Researcher: The target is a cupin domain-containing protein, and the binder is a nanobody, a single antibody domain of 123 residues. Both are numbered sequentially along the chain shown, not by an antibody scheme.

Target sequence: MPEPHHEAVELEKILEEARAAGDRWREFLRAGMFSAGVYRLSAGETDDQTPHAEDEIYYVLAGRAELEVEGKRRAVEPGSIAFVAKLAEHRFVDIAEDLELLVIFAPPET

Starting nanobody sequence: QVQLVESGGGLVQAGGSLRLSCAASGRTFMIGTTAWFRQAPGKEREFVAAVKRNGDTEYADSVKGRFTISRDNAKNTVFLQMNSLKPEDTAVYYCAATTSNNLLTEPEEYQYWGQGTQVTVSS

Structure prediction before any mutation:
């Protein structure tokens, strides 16, 4: 993983690398207060997340699905931003089109 | 972090069967492909089998037709059913996982490893 430093990245290049490598998850940033990665799920796939100690933000880059948080579902599409508080049960369900997501964890994902 | 714990190893006579299990815990959403590798004394770690989340599999030629890898997504567990075991299958078997969805056969492509379970096949 890269060392903490000041940098600018092109998200489309990160996605191109993840697609070429076949990555489901690809972290591209780890700093003292947060980490970030891209998360890729196929249409019809089961998302099997468990509650975790980090707050997180999802930004939907591509795809269509529902985000279920604590049993409540909301539709998501490109441009959707969702906050999920630490320890909340959540998962993507009814994935209709392949999802590509920017994910930011605070504190850094462990 | 992802933790992998193997079980099911042991001593078996040639021609017998064993079923290995690999239980994943922690941040399992990151795992795309899970594989079994094995290492006999004095040899390099070698690929045995891999399975993707969608059920697609790959096998080393030396185990095709005898070993079956499978995944129980609900339990985050991957199995290796080993039939028609030979003394040559004697090794420590390791479970490994990667964040790639590709069926990768090189150990360097896998980020998470279990501690290994000994399989000994006697004549």
């Amino acid at each position: 993983m890269p060392e903490p430093h000041h940098e600018a990245v092109e998200l489309e290049k990160i996605l191109e690398e993840a697609r070429a490598a076949g990555d489901r998850w690809r972290e591209f940033l780890r700093a003292g207060m947060f980490s970030a990665g891209v998360y890729r799920l196929s249409a019809g796939e089961t998302d099997d997340q468990t509650p975790h100690a980090e707050d997180e933000i999802y930004y939907v880059l591509a795809g269509r699905a529902e985000l279920e948080v604590e049993g409540k579902r909301r539709a998501v599409e490109p441009g959707s931003i969702a906050f999920v508080a630490k320890l909340a049960e959540h998962r993507f369900v009814d994935i209709a089109e392949d999802l590509e997501l920017l994910v930011i964890f605070a504190p850094p994902e462990t | 972090q992802v933790q992998l714990v193997e079980s099911g190893g042991g001593l078996v006579q040639a021609g017998g069967s064993l079923r290995l299990s690999c239980a994943a815990s922690g941040r399992t959403f990151m795992i795309g492909t899970t594989a079994w590798f094995r290492q006999a004394p004095g040899k390099e770690r070698e690929f045995v089998a891999a399975v993707k989340r969608n059920g697609d599999t790959e096998y080393a030629d030396s185990v095709k037709g005898r070993f079956t890898i499978s995944r129980d997504n609900a339990k985050n567990t991957v199995f290796l059913q080993m039939n028609s075991l030979k003394p040559e299958d004697t090794a420590v078997y390791y479970c490994a996982a990667t964040t790639s969805n590709n069926l990768l056969t090189e150990p360097e492509e896998y980020q998470y490893w279990g501690q290994g379970t000994q399989v000994t096949v006697s004549s």

How does the starting design sit on the target?

Modeller: It uses two of its loops, CDR1 and CDR3, plus one residue of CDR2. In CDR1, the binder's Arg27 forms salt bridges with the target's Glu54 and Glu109, while Phe29 and Met30 lie against a patch that includes Trp25. In CDR2, Arg53 pairs with the target's Asp48, although it also sits near the like-charged Arg24. In CDR3, residues 99 to 102 run along the target's 21 to 24 stretch, mostly through hydrogen bonds that involve backbone. Every structure and every verdict we discuss is a prediction model's reading of the interface, not a laboratory measurement.

Researcher: Start with CDR1. The binder's Met30 packs on the target's Trp25 and Glu109. Does p.Met30Phe compromise recognition of the target?

Modeller: No, recognition is predicted to improve, so this mutant becomes the current lead. Phe30 keeps both contacts and adds the target's Phe105, while the neighbouring Phe29 gives up its packing on Trp25. An aromatic side chain probably suits a pocket lined by Trp25 and Phe105.

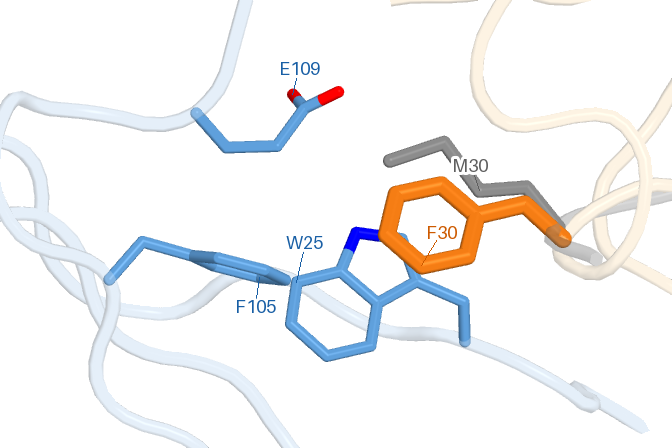
Close-up of p.Met30Phe, with the old side chain in gray, the new one in orange and the target's Trp25, Phe105 and Glu109 in blue. In every panel, a dashed line is a polar contact in that particular model; the text follows the consensus of the predictions, so the two can differ.

Researcher: Phe30 now touches Trp25, Phe105 and Glu109. The binder's Asn101 pairs backbone to backbone with the target's Gly22 and packs on Arg24. Say we engineer p.Phe30Leu and p.Asn101Val into the binder. Gain, loss, or no real change in binding?

Modeller: A large predicted loss, so the current lead stays. The model can't place this mutant with any confidence, which leaves no new contacts to read. Leucine is greasy but has no aromatic ring, and valine lacks asparagine's polar group; either could plausibly hurt, and the pair can't be separated.

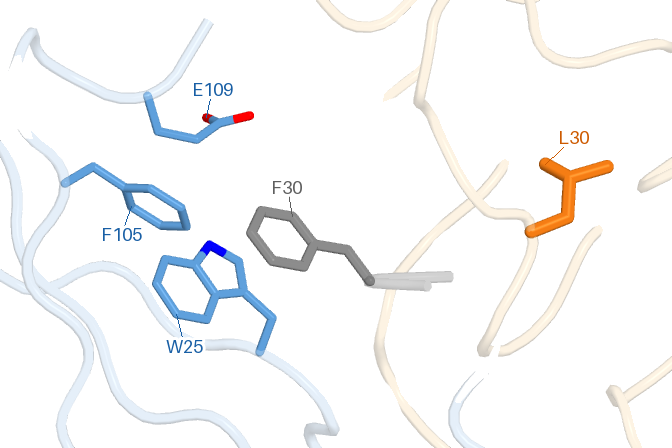
Close-up of p.Phe30Leu, laid onto the earlier design's pose, with the target's Trp25, Phe105 and Glu109.

Researcher: Next, a triple change in CDR3: p.Thr99Ser, p.Asn102Lys and p.Leu104Pro. Thr99 pairs with Arg24 backbone to backbone, bonds to the backbone of Trp25 and packs on that residue. Asn102 bonds to the backbone of Ala21, and Leu104 has no steady contact. Does this set tend to improve or spoil binding to the target?

Modeller: It seems to do neither; predicted binding is about the same, and none of the three is carried forward. Ser99 keeps the old contacts and adds a hydrogen bond to the target's Asp23. Lys102 reaches the backbone of Ala20 instead and packs on Ala21 and Gly22. Pro104 still touches nothing steadily. The extra contacts bring no visible benefit in this combination.

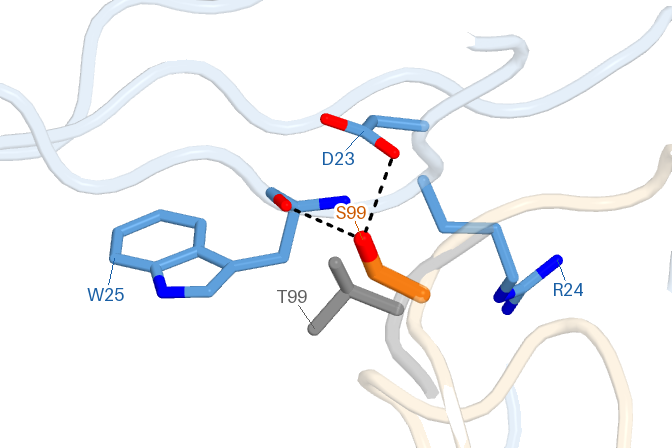
Close-up of p.Thr99Ser with the target's Asp23, Arg24 and Trp25.

Researcher: Now p.Phe29Ser, p.Thr99Ser and p.Asn102Lys together, with Leu104 left alone. In the current lead, Phe29 bonds through its backbone to Arg24 and packs on the target's Tyr39 and Gln49. Thr99 and Asn102 are as just described. Determine whether this mutant retains, exceeds, or falls short of the binding of the current lead.

Modeller: It exceeds it by a large predicted margin, and all three changes are carried forward. Ser29 keeps the backbone bond to Arg24 and the packing on Gln49, but leaves Tyr39. Ser99 again gains Asp23, and Lys102 again reaches the backbone of Ala20. Since the last two made little difference alongside Pro104, Phe29Ser is a likely contributor, perhaps because a small polar residue suits the polar surroundings. That isn't proof, because Pro104 may have masked a benefit.

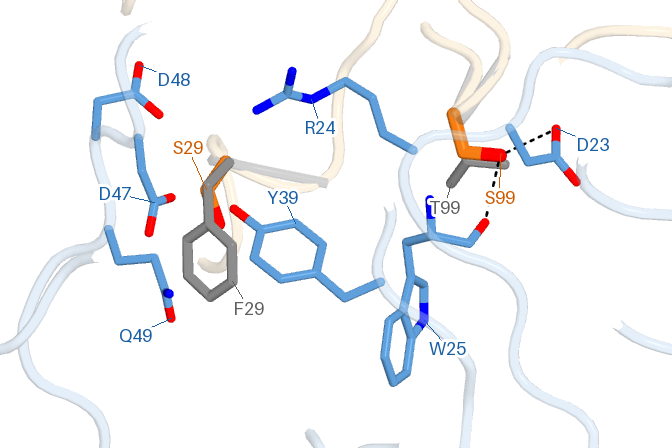
Close-up of p.Phe29Ser and p.Thr99Ser with the target's Asp23, Arg24, Trp25, Tyr39, Asp47, Asp48 and Gln49.

Researcher: The binder's Gly32 makes only slight contact with Arg24. True or false: p.Gly32Gln strengthens binding to the target.

Modeller: False; predicted binding is essentially unchanged, and Gly32 stays. Gln32 does gain a hydrogen bond to the backbone of Gly22 and packs on Arg24. Elsewhere, though, Arg27 loses its bond to His52, Arg53 its packing on Arg24, and Ser99 its bond to Asp23. The new contacts are probably offset by those losses.

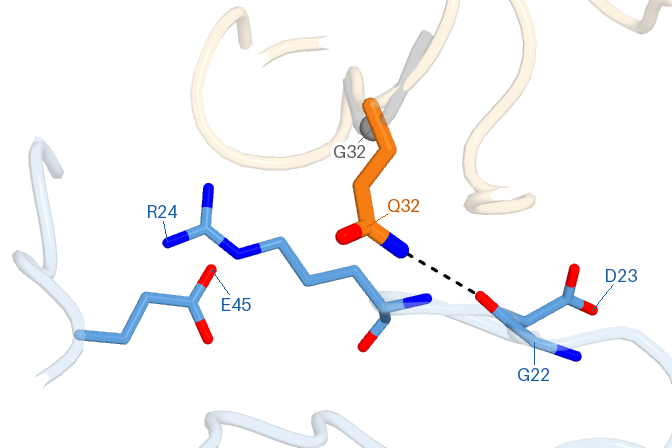
Close-up of p.Gly32Gln with the target's Gly22, Asp23, Arg24 and Glu45.

Researcher: Take p.Arg53Lys, p.Ser99Thr and p.Ser100Arg. Arg53 pairs with Asp48 and packs on Arg24, Ser99 bonds to Asp23 as well as to Arg24 and Trp25, and Ser100 bonds to the backbone of Ala21. Does the set compromise recognition?

Modeller: Yes, recognition is predicted to be compromised, so the current lead stands. Lys53 keeps the contacts of Arg53, and Arg100 keeps the bond to Ala21 while also packing on it. Thr99 loses the bond to Asp23, and Asn101 no longer packs on Gly22. The lost Asp23 bond may matter, but the three changes can't be told apart.

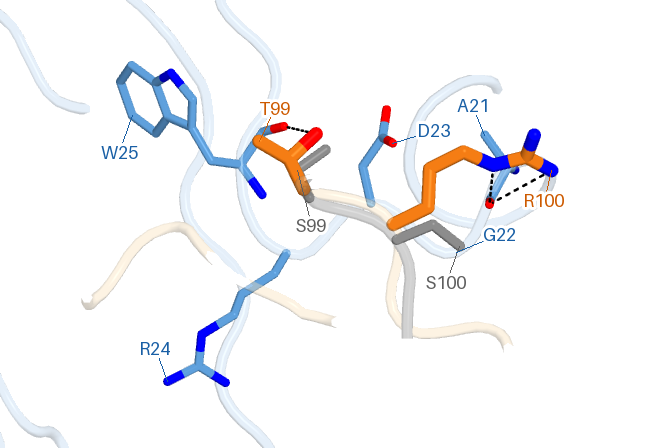
Close-up of p.Ser99Thr and p.Ser100Arg with the target's Ala21, Gly22, Asp23, Arg24 and Trp25.

Researcher: Say we engineer p.Ser29Gly, p.Arg53Trp and p.Ser100Asn into the binder. Ser29 has its backbone bond to Arg24 and packs on Gln49; Arg53 and Ser100 hold Asp48 and the backbone of Ala21. Gain, loss, or no real change?

Modeller: Loss, and a large one by prediction; nothing is kept. The interface can't be modelled with confidence, so the new contacts are unknown. Tryptophan can't replace arginine's positive charge opposite Asp48, which is one plausible cause, but the other two changes may share the blame.

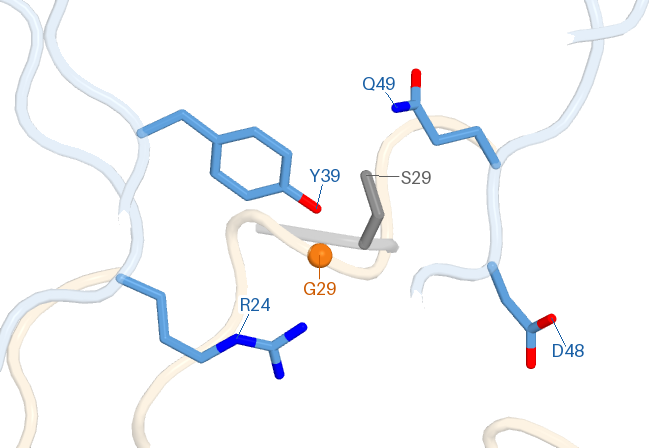
Close-up of p.Ser29Gly with the target's Arg24, Tyr39, Asp48 and Gln49.

Researcher: Consider p.Ser100Gly with p.Lys102Arg. Ser100 bonds to the backbone of Ala21, while Lys102 bonds to the backbone of Ala20 and packs on Ala21. Does the pair tend to improve or spoil binding?

Modeller: It tends to spoil it, with a large predicted drop, so both original residues stay. Gly100 has no side chain to make the Ala21 bond and keeps only slight contacts. Arg102 still packs on Ala21 but loses Ala20. Arg27 also drops its bond to His52, while small packing gains by Ser29 on Asp48 and Ser99 on Asp23 don't compensate. Two lost hydrogen bonds in CDR3 probably explain much of this.

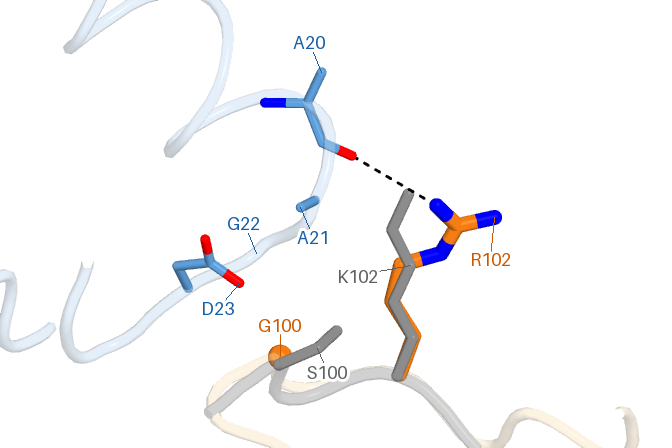
Close-up of p.Ser100Gly and p.Lys102Arg with the target's Ala20, Ala21, Gly22 and Asp23.

Researcher: Back in CDR1, p.Ser29Phe and p.Phe30Met put the starting residues back, and p.Thr33Ser comes with them. Ser29 touches Arg24 and Gln49, Phe30 touches Trp25, Phe105 and Glu109, and Thr33 has no steady contact. Does this mutant retain, exceed, or fall short of the current lead?

Modeller: It falls far short of it in the predictions, and the current lead is unchanged. No trustworthy pose emerges, so there are no new contacts to compare. The result agrees with the earlier gains from Phe30 and from the set containing Ser29, but it doesn't divide the loss among the three changes.

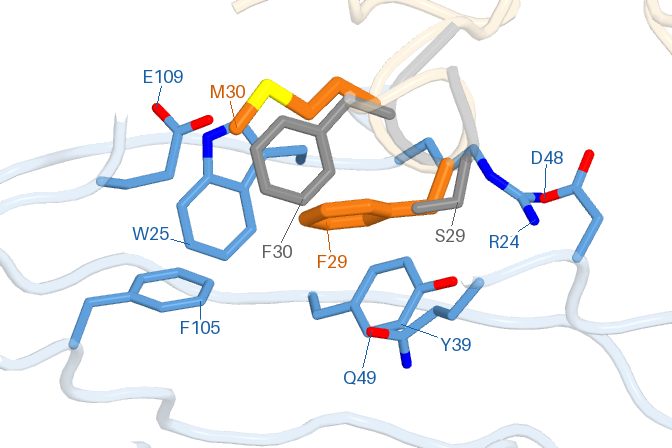
Close-up of p.Ser29Phe and p.Phe30Met with the target's Arg24, Trp25, Tyr39, Asp48, Gln49, Phe105 and Glu109.

Researcher: A single change at the same spot, where Phe30 packs on Trp25, Phe105 and Glu109. True or false: p.Phe30Arg strengthens binding to the target.

Modeller: False; binding is predicted to get much weaker, and Phe30 stays. Arg30 still packs on Trp25 and forms a salt bridge with Glu109, but it loses Phe105. Gln1 also loses its backbone bond to Glu109, and Arg27 its bond to His52. The new salt bridge apparently doesn't repay placing a charge in a largely aromatic pocket.

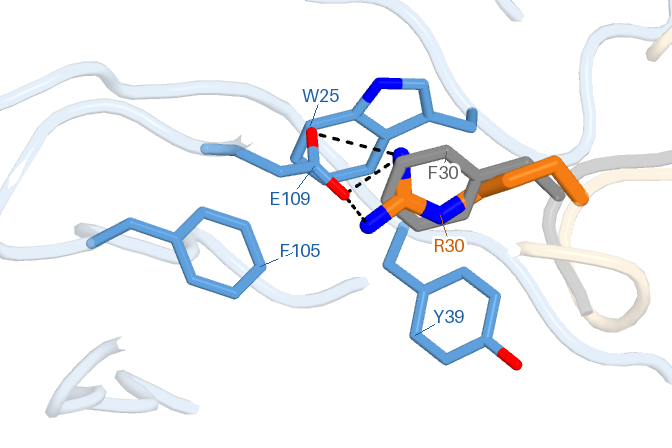
Close-up of p.Phe30Arg with the target's Trp25, Tyr39, Phe105 and Glu109.

Researcher: Now p.Ile31Tyr, p.Asn101Gln and p.Lys102Arg. Ile31 only grazes Arg24, Asn101 pairs with the backbone of Gly22 and packs on that residue, and Lys102 holds Ala20 and Ala21. Does the set compromise recognition?

Modeller: Yes, the model expects weaker recognition, and none of the changes is adopted. Tyr31 makes no more contact than Ile31 did. Gln101 keeps the backbone pairing but shifts its packing to Arg24, and Arg102 this time keeps both of lysine's contacts. Ser99 stops packing on Trp25. These modest shifts don't clearly explain the loss.

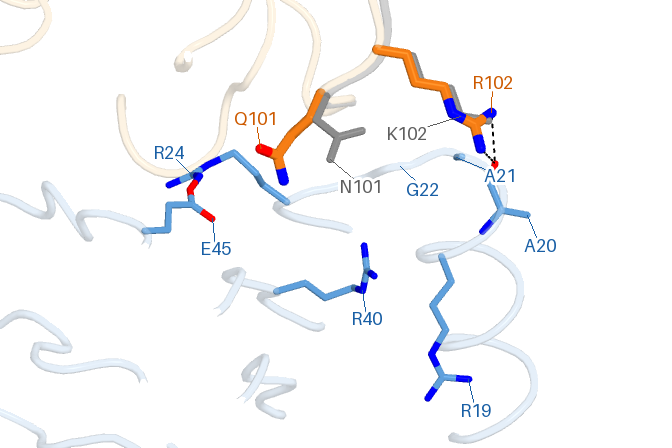
Close-up of p.Asn101Gln and p.Lys102Arg with the target's Arg19, Ala20, Ala21, Gly22, Arg24, Arg40 and Glu45.

Researcher: Say we engineer p.Arg27Lys and p.Asn101Thr. Arg27 forms salt bridges with Glu54 and Glu109, bonds to His52 and packs on His52, Phe105 and Glu109. Asn101 has its Gly22 contacts. Gain, loss, or no real change?

Modeller: Gain, by prediction, and both changes join the current lead. Lys27 keeps the salt bridges and the packing, trading the His52 bond for one to the backbone of Thr110. Thr101 keeps the backbone pairing, adds a side-chain bond to the backbone of Gly22 and packs on Arg24. Gln1 pairs with Thr110, and Ser29 now bonds to Tyr39. Keeping the positive charge opposite two glutamates probably helps, but the pair shares the credit.

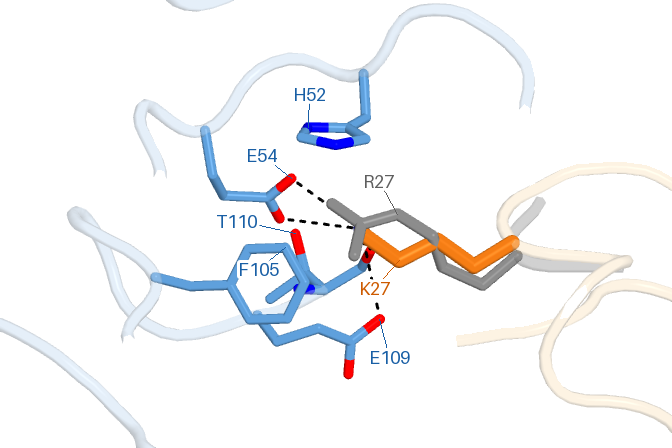
Close-up of p.Arg27Lys with the target's His52, Glu54, Phe105, Glu109 and Thr110.

Researcher: On this updated lead, take p.Ser29Ala and p.Thr101Trp. Ser29 bonds to Arg24 through its backbone and to Tyr39, and packs on Asp48 and Gln49. Thr101 has the contacts you just gave. Does the pair tend to improve or spoil binding?

Modeller: It tends to spoil it, with a large predicted loss, so Ser29 and Thr101 remain. Ala29 keeps the backbone bond and Gln49 but loses Tyr39 and Asp48. Trp101 keeps the backbone pairing and packs on Gly22, Arg24 and Arg40, yet loses threonine's side-chain bond. More packing evidently isn't enough here, though neither change is isolated.

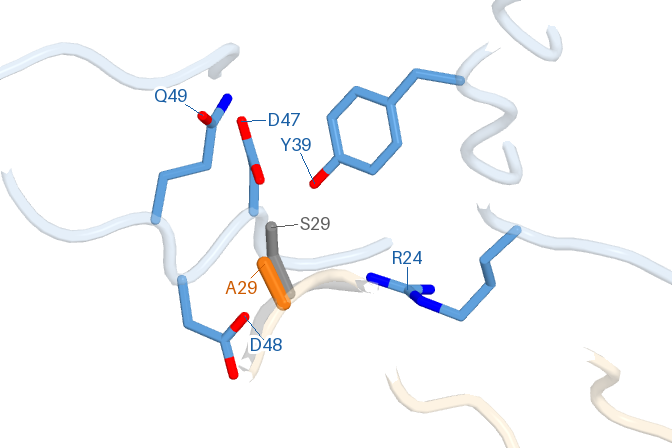
Close-up of p.Ser29Ala with the target's Arg24, Tyr39, Asp47, Asp48 and Gln49.

Researcher: Consider p.Ser99Asp and p.Lys102Val. Ser99 bonds to Asp23, Arg24 and the backbone of Trp25, and Lys102 to the backbone of Ala20. Does the mutant retain, exceed, or fall short of the current lead's binding?

Modeller: It falls far short in the predictions, and neither change is kept. Asp99 keeps the pairing with Arg24 and the packing on Trp25 but loses its bonds to Asp23 and Trp25. Val102 merely brushes Ala21 and Gly22. Gln1 also loses Thr110, and Phe30 loses Glu109. A negative charge beside Asp23 is probably unwelcome, and valine can't make lysine's hydrogen bond.

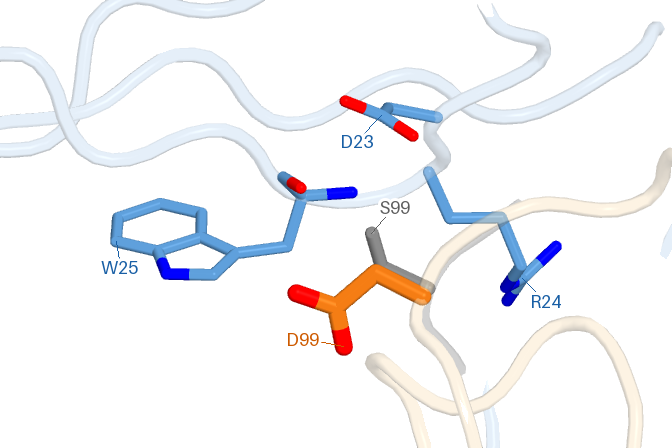
Close-up of p.Ser99Asp with the target's Asp23, Arg24 and Trp25.

Researcher: Next, p.Arg53Tyr, p.Ser99Tyr and p.Ser100Glu, replacing the residues that hold Asp48, the 23 to 25 stretch and the backbone of Ala21. True or false: the set strengthens binding.

Modeller: False; binding is predicted to become much weaker, and the current lead stands. The whole pose shifts. Tyr53 keeps Arg24 but loses the salt bridge, Tyr99 packs on Trp25 and bonds to Glu109, and Glu100 finds no steady contact. Gly26 and Thr28 pick up bonds to Thr50 and Asp48, while Ser29 loses Tyr39 and Gln49. With so much moving, no single change can be blamed.

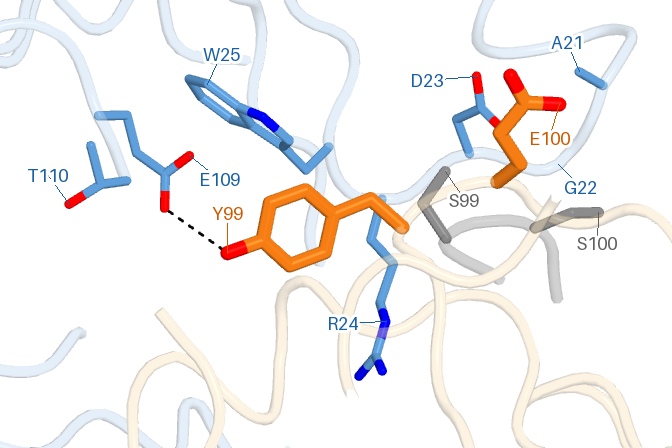
Close-up of p.Ser99Tyr and p.Ser100Glu with the target's Ala21, Gly22, Asp23, Arg24, Trp25, Glu109 and Thr110.

Researcher: Position 100 on its own, then, where Ser100 bonds to the backbone of Ala21. Does p.Ser100Phe compromise recognition?

Modeller: Yes, severely, according to the model, so Ser100 stays. Phe100 packs on Ala21 and Asp23 but loses the hydrogen bond. A large, greasy side chain is probably a poor replacement for a small polar one here.

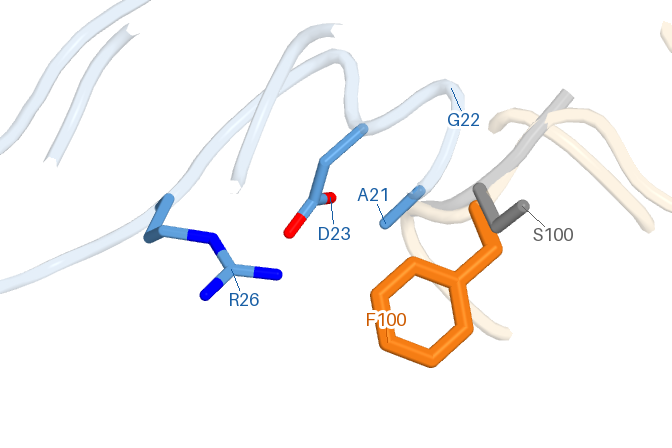
Close-up of p.Ser100Phe with the target's Ala21, Gly22, Asp23 and Arg26.

Researcher: And p.Ser29His alone, where Ser29 touches Arg24, Tyr39, Asp48 and Gln49. Gain, loss, or no real change?

Modeller: No real change is predicted, and serine is retained. His29 keeps the backbone bond to Arg24, packs on Tyr39 and Gln49, and bonds to Gln49, while giving up the Tyr39 bond and the Asp48 packing. One set of polar contacts seems to stand in for another.

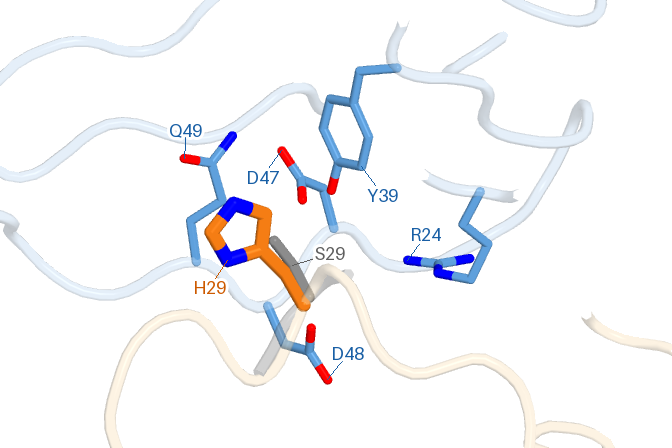
Close-up of p.Ser29His with the target's Arg24, Tyr39, Asp47, Asp48 and Gln49.

Researcher: Which design is the overall best, then?

Modeller: The mutant that gained Lys27 and Thr101. Relative to the start it carries p.Arg27Lys, p.Phe29Ser, p.Met30Phe, p.Thr99Ser, p.Asn101Thr and p.Asn102Lys, and its predicted binding is far better.

Final nanobody sequence: QVQLVESGGGLVQAGGSLRLSCAASGKTSFIGTTAWFRQAPGKEREFVAAVKRNGDTEYADSVKGRFTISRDNAKNTVFLQMNSLKPEDTAVYYCAATSSTKLLTEPEEYQYWGQGTQVTVSS

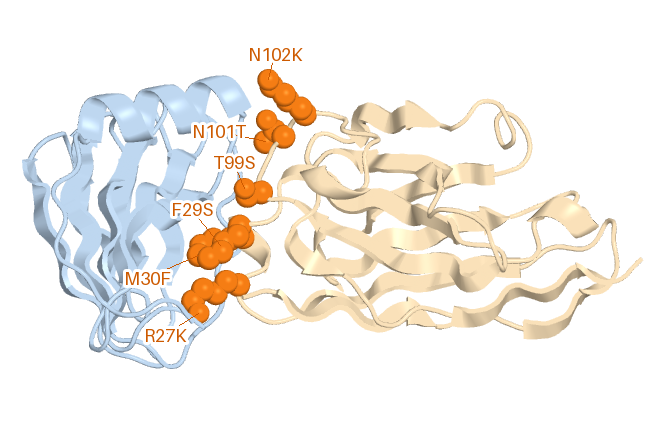
The whole final complex, with the target in pale blue, the binder in pale orange and the side chains that differ from the start as orange spheres.

Researcher: What does this target want from a binder?

Modeller: The predictions favor an aromatic anchor at position 30, against Trp25 and Phe105. Phenylalanine beats methionine there, and arginine alone is heavily penalized. Position 27 favors a positive charge facing Glu54 and Glu109; both arginine and lysine supply it. Position 29 favors a polar residue: serine and histidine look equivalent, while phenylalanine, glycine and alanine appear only in losing combinations once serine is in place.

Researcher: And the other two loops?

Modeller: At 53, arginine facing Asp48 is the safe choice; tryptophan and tyrosine, which lack its charge, occur only in much weaker mutants, and lysine in a weaker one, always with other changes. In CDR3, position 100 wants a small residue that can hydrogen-bond, namely serine. Phenylalanine fails there on its own, and every other replacement sits in a losing set. Serine also looks best at 99, threonine at 101 and lysine at 102, though that evidence comes from combined changes. Avoid bulk or negative charge along the stretch facing target residues 20 to 24, and don't assume that extra contacts mean tighter binding: Gln32 gains some without any predicted benefit.